Target, a NifU domain-containing protein from Desulfobacterales (possibly one domain of it): MENINQLLEGHSQNYREMALQSDQYQPLRDADGYGKRTGQCGDTVEMYLRISNDTIQEVGFQIEGCLNTNACANTLAYMAKGKCMDDAWNLTSSHIIDYLETLPPHENHCADLACGAFYLALKNAQDHKQTPWKKQYQRSVPL

Starting binder, an antibody Fv with a heavy chain (HC) and a light chain (LC): VH: QVQLVQSGGGVVQPGRSLKLSCLASGYAIDFDALNWVKQRPGRGLEWIGRIFAVNDLTHYNQDFKDRFTISRDKSKNTLYLQMNSLRPEDTAVYYCARTSSGALKDWGQGTLVTVSS VL: DIQMTQSPSTLSASVGDRVTITCKASENISNYLSWYQQKPGKAPKLLIYGASTLQTGVPSRFSGSGSGTDFTLTISSLQPDDFATYYCGQSKGSSRTFGQGTKVEVK

In silico complex, binder last:
């Protein structure tokens, strides 16, 4: 019988906090940016960004994946919220991995997956600024 | 490229305090873990501790936890090491360094602290 | 704390030699191991991270291997620029420790 406490054994405080968050960053209805990435193992991350004055005001995500994917997505959202878009492009999977401290090395792809979805969301938000009518269309038709 | 420029060293008497500075620049610094490392003359490297730029959370080597404090000024993009109750064995070069992929990738030039009576 | 033991402490070598430095951790650190080069009066320079990944700009004659507790830095053909002190460092979890260093000097 698998126990959440057993899964968290040996993990850092930062990892435990990020792995256990389940409702902090809910998907956004009227997102300015959206990105979805699917990994080799079938895990998915969907990222939603609300942008105002070139600053990320809110972050939301939805995942299909394991505890490690949840930890990575929560960490990314935590770091990205409140950042201007120019600075947000500097956020990397290395930053996520370093913050979590105890992400198993064979699970580093979860950080890459979260970052990949995030970069797609940033790109999408940039494209929306240039062609605002596409934002309305994209929200009514899944990407 | 991240650049780390250090200052604040010098000669001090035992029992005194000293605050070292490390000015950081670069876009990635907003998300980085920033470290202090000690190297006594002719000796190896000793990690003092680190701070996460995102939330100022700190971790310390137990040997330094009681006397040394790491802090950061977000508006000045500057990392600090406050050293209290200095001893002759604290005579060393002190480095600030940025973590990337678990390693200390970018290093400051080092600051010499001499504690002598 | 995780203790890191390097060997040898000092190594005399000639240009062209194959140089091997070992680093042993007191417990399993997976691949959370880095190698640094330091020349007198200068800050350490990162060579290898993740046990075997070469840092950008580092010559391909440097390589790292190992996982768990036993790690090796290899210089396949020593060059004049490689005479320096080398350190391993572990980054598992919240703390970091370094090996005591290996000085590679002219034979």
């Amino acid at each position: 019988m698998e126990n959440i406490n057993q899964l968290l054994e040996g993990h850092s405080q930062n990892y435990r906090e990020m792995a256990l968050q389940s409702d902090q960053y809910q998907p956004l209805r009227d997102a300015d940016g959206y990105g979805k990435r699917t990994g080799q193992c079938g895990d998915t991350v969907e990222m939603y960004l609300r942008i105002s004055n070139d600053t990320i005001q809110e972050v939301g995500f939805q995942i299909e994946g394991c505890l490690n994917t949840n930890a990575c997505a929560n960490t990314l959202a935590y770091m990205a919220k409140g950042k201007c878009m120019d600075d947000a492009w500097n956020l990397t999977s290395s930053h996520i991995i370093d913050y979590l401290e105890t992400l198993p090395p064979h699970e580093n792809h979860c950080a890459d997956l979260a970052c990949g979805a995030f970069y797609l969301a940033l790109k999408n938000a940039q494209d929306h600024k240039q062609t605002p009518w596409k934002k309305q269309y994209q929200r009514s038709v899944p990407l | 490229q991240v650049q780390l420029v250090q200052s604040g060293g010098g000669v001090v008497q035992p029992g005194r305090s000293l605050k070292l500075s490390c000015l950081a620049s670069g876009y990635a610094i907003d998300f980085d873990a920033l470290n202090w490392v000690k190297q006594r003359p002719g000796r190896g490297l000793e990690w003092i501790g680190r701070i996460f730029a995102v939330n100022d959370l700190t971790h310390y080597n137990q040997d330094f936890k009681d006397r040394f404090t790491i802090s950061r000024d977000k508006s000045k993009n500057t990392l600090y090491l406050q050293m209290n109750s200095l001893r002759p064995e604290d005579t060393a070069v002190y480095y600030c360094a940025r973590t990337s992929s678990g390693a200390l990738k970018d290093w400051g030039q080092g600051t010499l602290v001499t504690v002598s009576s | 704390d995780i203790q890191m033991t390097q060997s040898p402490s000092t190594l005399s070598a000639s240009v062209g030699d194959r140089v091997t430095i070992t680093c042993k951790a007191s417990e399993n650190i997976s691949n959370y191991l880095s190698w640094y080069q330091q020349k007198p009066g200068k800050a350490p320079k990162l060579l290898i991270y993740g046990a075997s990944t070469l840092q950008t700009g580092v010559p391909s004659r440097f390589s790292g291997s190992g996982s768990g507790t036993d790690f090796t830095l290899t210089i396949s053909s020593l060059q004049p620029d490689d005479f320096a002190t080398y350190y391993c460092g572990q980054s598992k979890g919240s703390s970091r420790t370094f090996g005591q260093g290996t000085k590679v000097e002219v034979k």

Residues are numbered sequentially along each chain. NifU-type proteins are best known for helping to assemble iron-sulfur clusters.

The antibody sits on a mostly helical face of the target. Met79, Lys83, Asp87, Asn90, Leu91 and His95 meet HC Phe31, while Tyr78, Met79 and Tyr99 surround HC Val54 and Asn55. Nearby, Ser94 and Asp98 face the HC CDR3, and HC Arg50 forms a salt bridge with target Glu101. The light chain covers the edge, where LC Tyr32 reaches target Leu103 and Pro105.

All of this, poses and outcomes alike, comes from structure prediction and not from the bench. Each mutant is compared with the baseline, meaning the best design so far.

### HC V54T + S101K

What happens when HC Val54 becomes threonine and HC Ser101 becomes lysine? Val54 packs on target Tyr78, Met79 and Tyr99. Ser101 hydrogen-bonds to Ser94 through its side chain, and to Ser94 and Asp98 through its backbone.

The modelled interface deteriorates sharply, so the baseline stays. The model finds no reliable placement for the mutant, leaving no new contacts to read. Threonine's added polarity may suit the Met79 and tyrosine surface poorly, but the two mutations can't be separated.

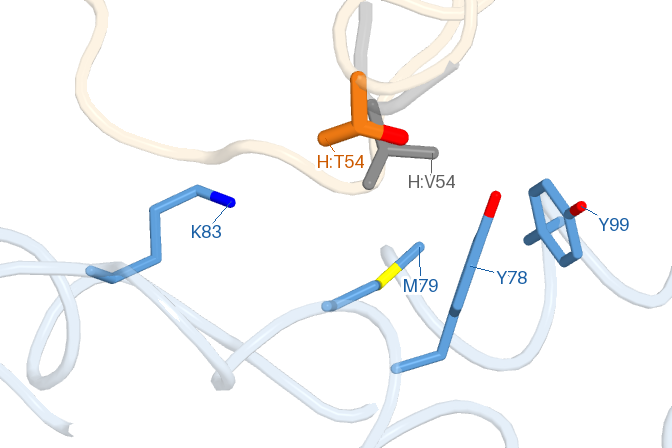
HC V54T near target Tyr78, Met79, Lys83 and Tyr99, laid onto the earlier pose, with the old side chain gray, the new one orange and the target blue. Throughout, dashed lines are the polar contacts of just the one model drawn; the description keeps to bonds found in a majority of the models.

### HC N55G

Can HC position 55 do without a side chain? Asn55 hydrogen-bonds to target Tyr78 and Tyr99, and glycine replaces it here.

The mutant underperforms badly in silico, and the baseline is kept. Again no trustworthy pose emerges. The likely reason is simple: glycine has no side chain with which to hydrogen-bond to the two tyrosines.

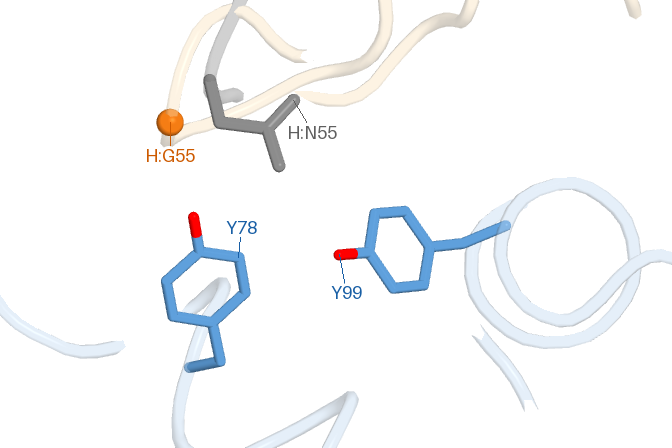
HC N55G beside target Tyr78 and Tyr99.

### HC L57F

Does an aromatic ring suit HC position 57? Leu57 sits at the margin of the interface, only grazing target Asn14.

Predicted affinity decreases by a wide margin, and leucine stays in the baseline. The mutant has no dependable pose, so the contacts can't say why. One possibility is that a large hydrophobic ring gains little beside a polar residue like Asn14.

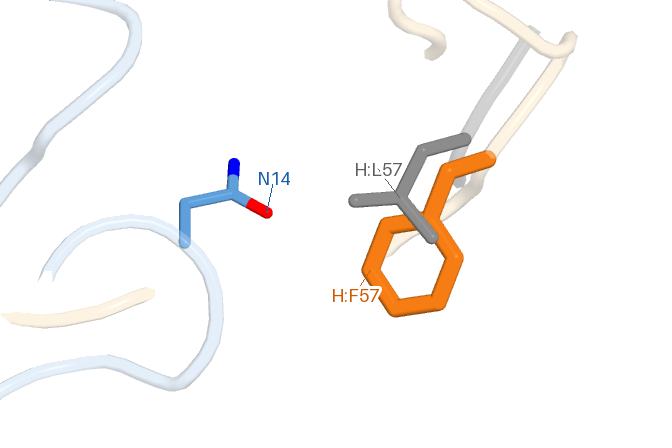
HC L57F near target Asn14, laid onto the earlier pose.

### HC S100I

What does a larger, greasier residue do in the middle of the HC CDR3? Ser100 makes only slight contact with target Ser94 and Asp98, and isoleucine takes its place.

This mutant outperforms the baseline in silico, so S100I is carried forward. Yet Ile100 itself touches Ser94 and Asp98 as lightly as serine did. The visible change is next door, where HC Phe52 now packs on target Asp98 too. The contacts don't fully explain the gain.

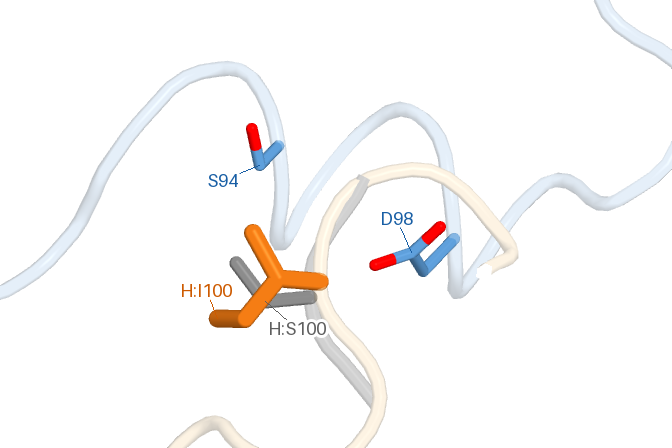
HC S100I facing target Ser94 and Asp98.

### HC G102N

Can HC Gly102 accept a side chain? Its backbone hydrogen-bonds to target Asp98, a contact that asparagine could in principle keep.

The mutation is expected to hurt, and severely; the baseline remains unchanged. The model doesn't commit to a pose, so whether the Asp98 contact survives is unknown, and the cause stays open.

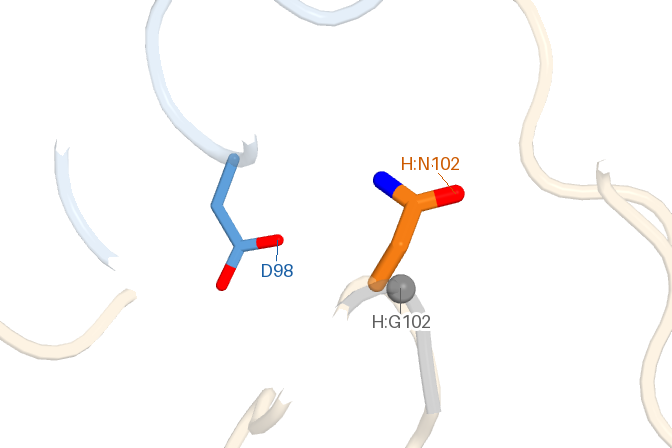
HC G102N near target Asp98.

### HC F52Y + L57I

Would a hydroxyl on the ring at HC position 52 help, with isoleucine at 57? Phe52 packs on target Asp98, Tyr99 and Glu101, while Leu57 still only brushes Asn14.

The modelled interface deteriorates greatly, and neither mutation is kept. On paper, Tyr52 looks busy: its side chain hydrogen-bonds to Glu101 and to the backbone of Asp98, and it still packs on Tyr99 and Glu101. Ile57 shifts to a light touch on Tyr99. These contacts don't account for the drop, and the pair can't be split.

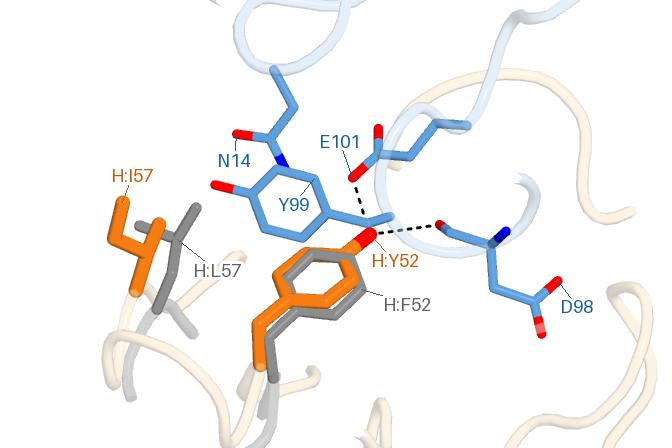
HC F52Y + L57I among target Asn14, Asp98, Tyr99 and Glu101.

### HC F31L + N55G

What if HC Phe31 shrinks to leucine while Asn55 again becomes glycine? Phe31 packs on target Met79, Lys83, Asp87, Ala88, Asn90, Leu91 and His95. Asn55 hydrogen-bonds to Tyr78 and Tyr99.

Predicted affinity falls steeply, and the baseline holds. There is no credible pose to inspect. Losing the side chain at 55 probably contributes, since N55G alone also fared very poorly; what F31L adds is unclear.

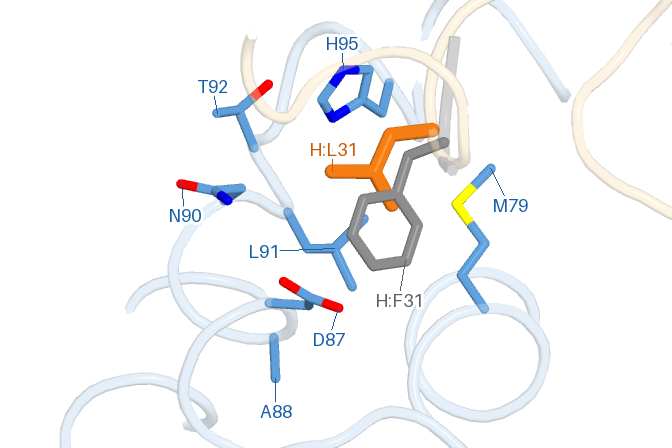
HC F31L, laid onto the earlier pose, near target Met79, Asp87, Ala88, Asn90, Leu91, Thr92 and His95.

### HC F31L + G102N

How does leucine at HC 31 fare alongside asparagine at 102? Phe31 has the same broad contacts as before, and Gly102 offers its backbone hydrogen bond to target Asp98.

The mutant underperforms in silico, a clear loss though not a collapse, and the baseline stands. Leu31 still packs on Met79, Lys83, Leu91 and His95, but no longer on Asp87, Ala88 or Asn90. Asn102 keeps the backbone bond. HC Asp30 gains a salt bridge with Lys83, while Phe52 stops packing on Asp98. The smaller leucine probably covers less of the helical surface, though G102N may share the blame.

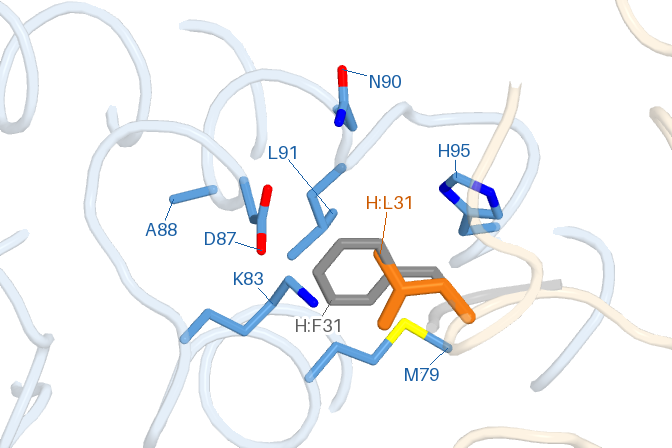
HC F31L beside target Met79, Lys83, Asp87, Ala88, Asn90, Leu91 and His95.

### HC A28N + N55D + L57K

What do more polar and charged side chains do along this edge? Ala28 has no steady target contact, Asn55 hydrogen-bonds to target Tyr78 and Tyr99, and Leu57 grazes Asn14.

Predicted affinity increases, and all three mutations join the baseline. Asp55 keeps its hydrogen bonds to both tyrosines and packs on them as well. Lys57 forms a salt bridge with Glu17 and hydrogen-bonds to Asn14 and Tyr99, while Asn28 lightly touches Asp87. Lysine's positive charge opposite Glu17 is a plausible contributor, but the trio was only tested together.

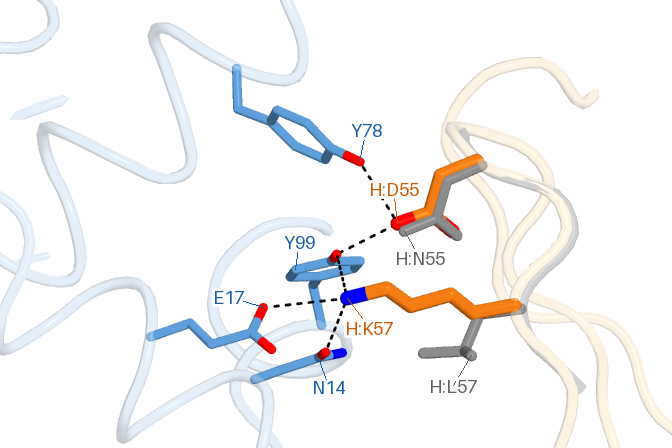
HC N55D + L57K with target Asn14, Glu17, Tyr78 and Tyr99.

### HC G102N + LC N31T

Does asparagine at HC 102 behave differently in this baseline, paired with LC N31T? Gly102 hydrogen-bonds to target Asp98 through its backbone, and LC Asn31 just reaches Pro105.

Predicted affinity is essentially unchanged, so the baseline is retained. Asn102 preserves the backbone bond and Thr31 still skims Pro105. LC Tyr32 adds packing on Thr102 and a hydrogen bond to its backbone, with no evident benefit. Asn102 may be tolerated here because the Asp98 contact doesn't depend on its side chain.

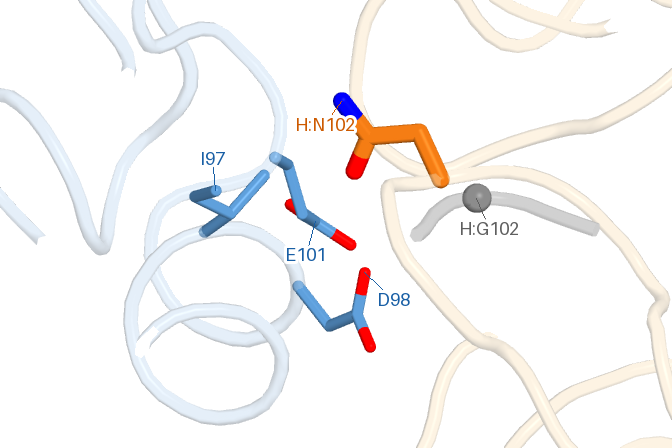
HC G102N near target Ile97, Asp98 and Glu101.

### LC Y32I

Does LC position 32 need its hydroxyl and ring? Tyr32 hydrogen-bonds to the backbone of target Leu103 and packs on Pro105, and isoleucine replaces it.

The modelled interface neither improves nor deteriorates noticeably, and tyrosine stays. Ile32 loses the hydrogen bond but still packs on Pro105. Hydrophobic contact with the proline may be enough to offset the loss.

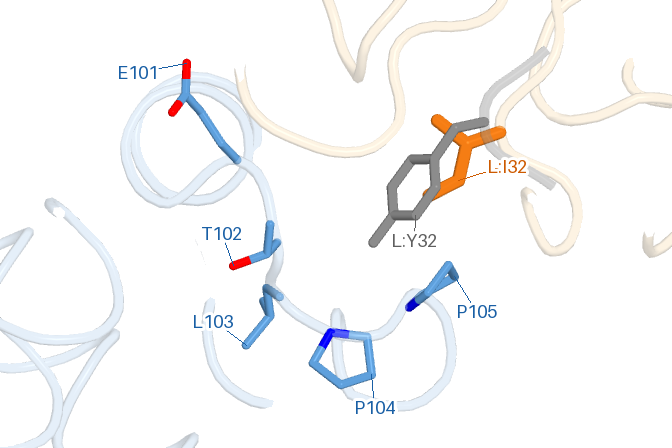
LC Y32I near target Glu101, Thr102, Leu103, Pro104 and Pro105.

### HC F31Q + V54I + LC G93L

How do a polar HC 31, a larger HC 54 and a greasy LC 93 work together? Phe31 packs on target Met79, Lys83, Asn90, Leu91 and His95; Val54 on Met79 and Tyr99. LC Gly93 slightly touches Glu101 and Thr102.

The combination is expected to hurt badly, and none of it is kept. Gln31 retains Lys83, Leu91 and His95, Ile54 retains Tyr99, and LC Leu93 moves to Gly10. Both heavy-chain positions lose Met79, so weaker hydrophobic packing there is a reasonable suspect, though no single mutation can be blamed.

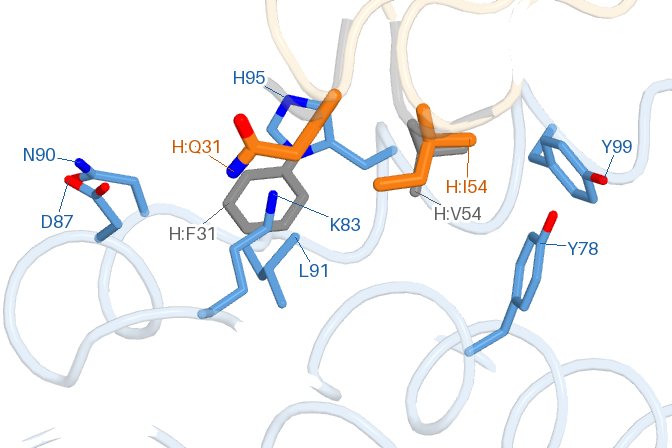
HC F31Q + V54I near target Tyr78, Lys83, Asp87, Asn90, Leu91, His95 and Tyr99.

### HC F52L

Can leucine stand in for the ring at HC 52? Phe52 now packs on target Tyr99 and Glu101.

The mutant falls far behind the baseline in silico, and phenylalanine remains. With no settled pose, its contacts are unknown. Leucine is smaller and lacks a ring, so it probably packs less well against Tyr99.

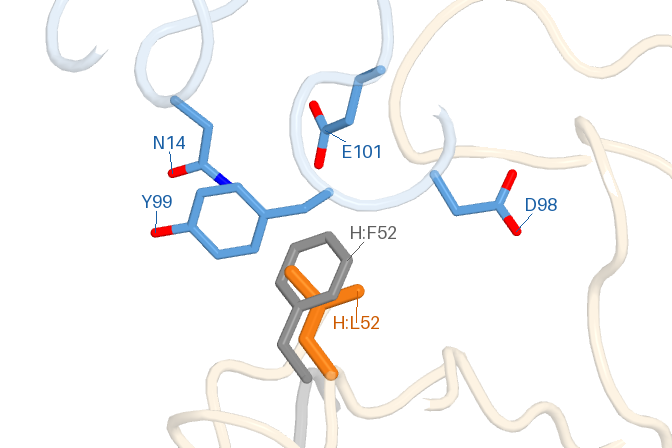
HC F52L near target Asn14, Asp98, Tyr99 and Glu101.

### HC S101N + LC Y32F

What if HC 101 gets a longer polar side chain while LC 32 keeps its ring but drops the hydroxyl? Ser101 hydrogen-bonds to target Ser94 through its side chain and to Asp98 through its backbone. LC Tyr32 hydrogen-bonds to the backbone of Leu103 and packs on Pro105.

The modelled interface improves, and both mutations enter the baseline. Asn101 reproduces serine's bonds. LC Phe32 gives up the Leu103 bond but packs on Thr102 and Pro105, while LC Ser94 loses its hydrogen bond to Glu101. A purely hydrophobic ring may suit Pro105, but the two mutations aren't separated.

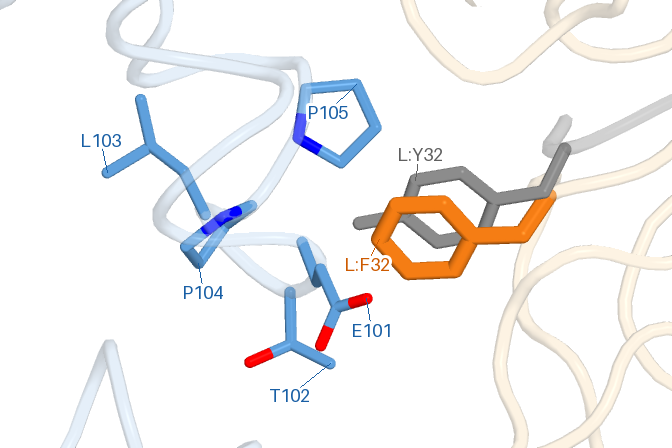
LC Y32F near target Glu101, Thr102, Leu103, Pro104 and Pro105.

### What this target wants from a binder

The best design overall is this last mutant, predicted to be far better than the start. It combines HC A28N, N55D, L57K, S100I and S101N with LC Y32F.

Final sequence: VH: QVQLVQSGGGVVQPGRSLKLSCLASGYNIDFDALNWVKQRPGRGLEWIGRIFAVDDKTHYNQDFKDRFTISRDKSKNTLYLQMNSLRPEDTAVYYCARTINGALKDWGQGTLVTVSS VL: DIQMTQSPSTLSASVGDRVTITCKASENISNFLSWYQQKPGKAPKLLIYGASTLQTGVPSRFSGSGSGTDFTLTISSLQPDDFATYYCGQSKGSSRTFGQGTKVEVK

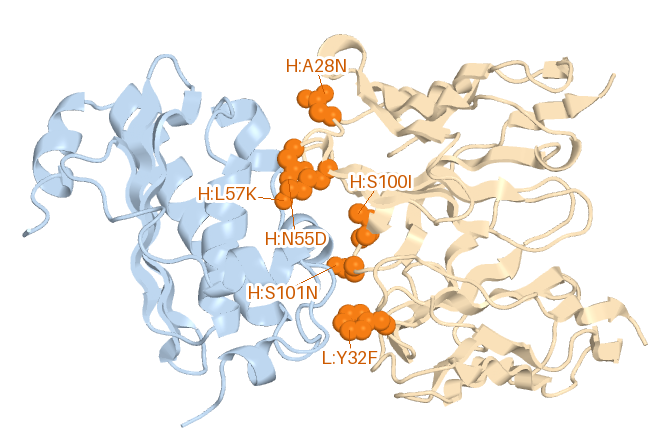
The whole final complex, with the target pale blue, the binder pale orange and the side chains that differ from the start shown as orange spheres.

The predictions favor a hydrophobic core on the heavy chain. Phenylalanine at 52 is the best supported, since leucine alone does great harm. Phe31 and Val54 appear to matter too, through Met79 and its neighbors, although their replacements were only tested in combinations.

Around that core, the predictions favor polar partners. HC 55 needs a side chain that can hydrogen-bond to Tyr78 and Tyr99: asparagine or aspartate, not glycine. HC 57 seems to want a positive charge near Glu17 instead of a bulky ring. At HC 101, a small polar residue that reaches Ser94 looks suitable, while S100I helps for reasons the contacts leave unclear.

HC Gly102 is best left alone: asparagine ranges from very damaging to neutral depending on its companions. At LC 32, hydrophobic contact with Pro105 appears to matter more than the hydroxyl. One blemish remains, HC Asp30 close to target Asp87, where like charges should repel.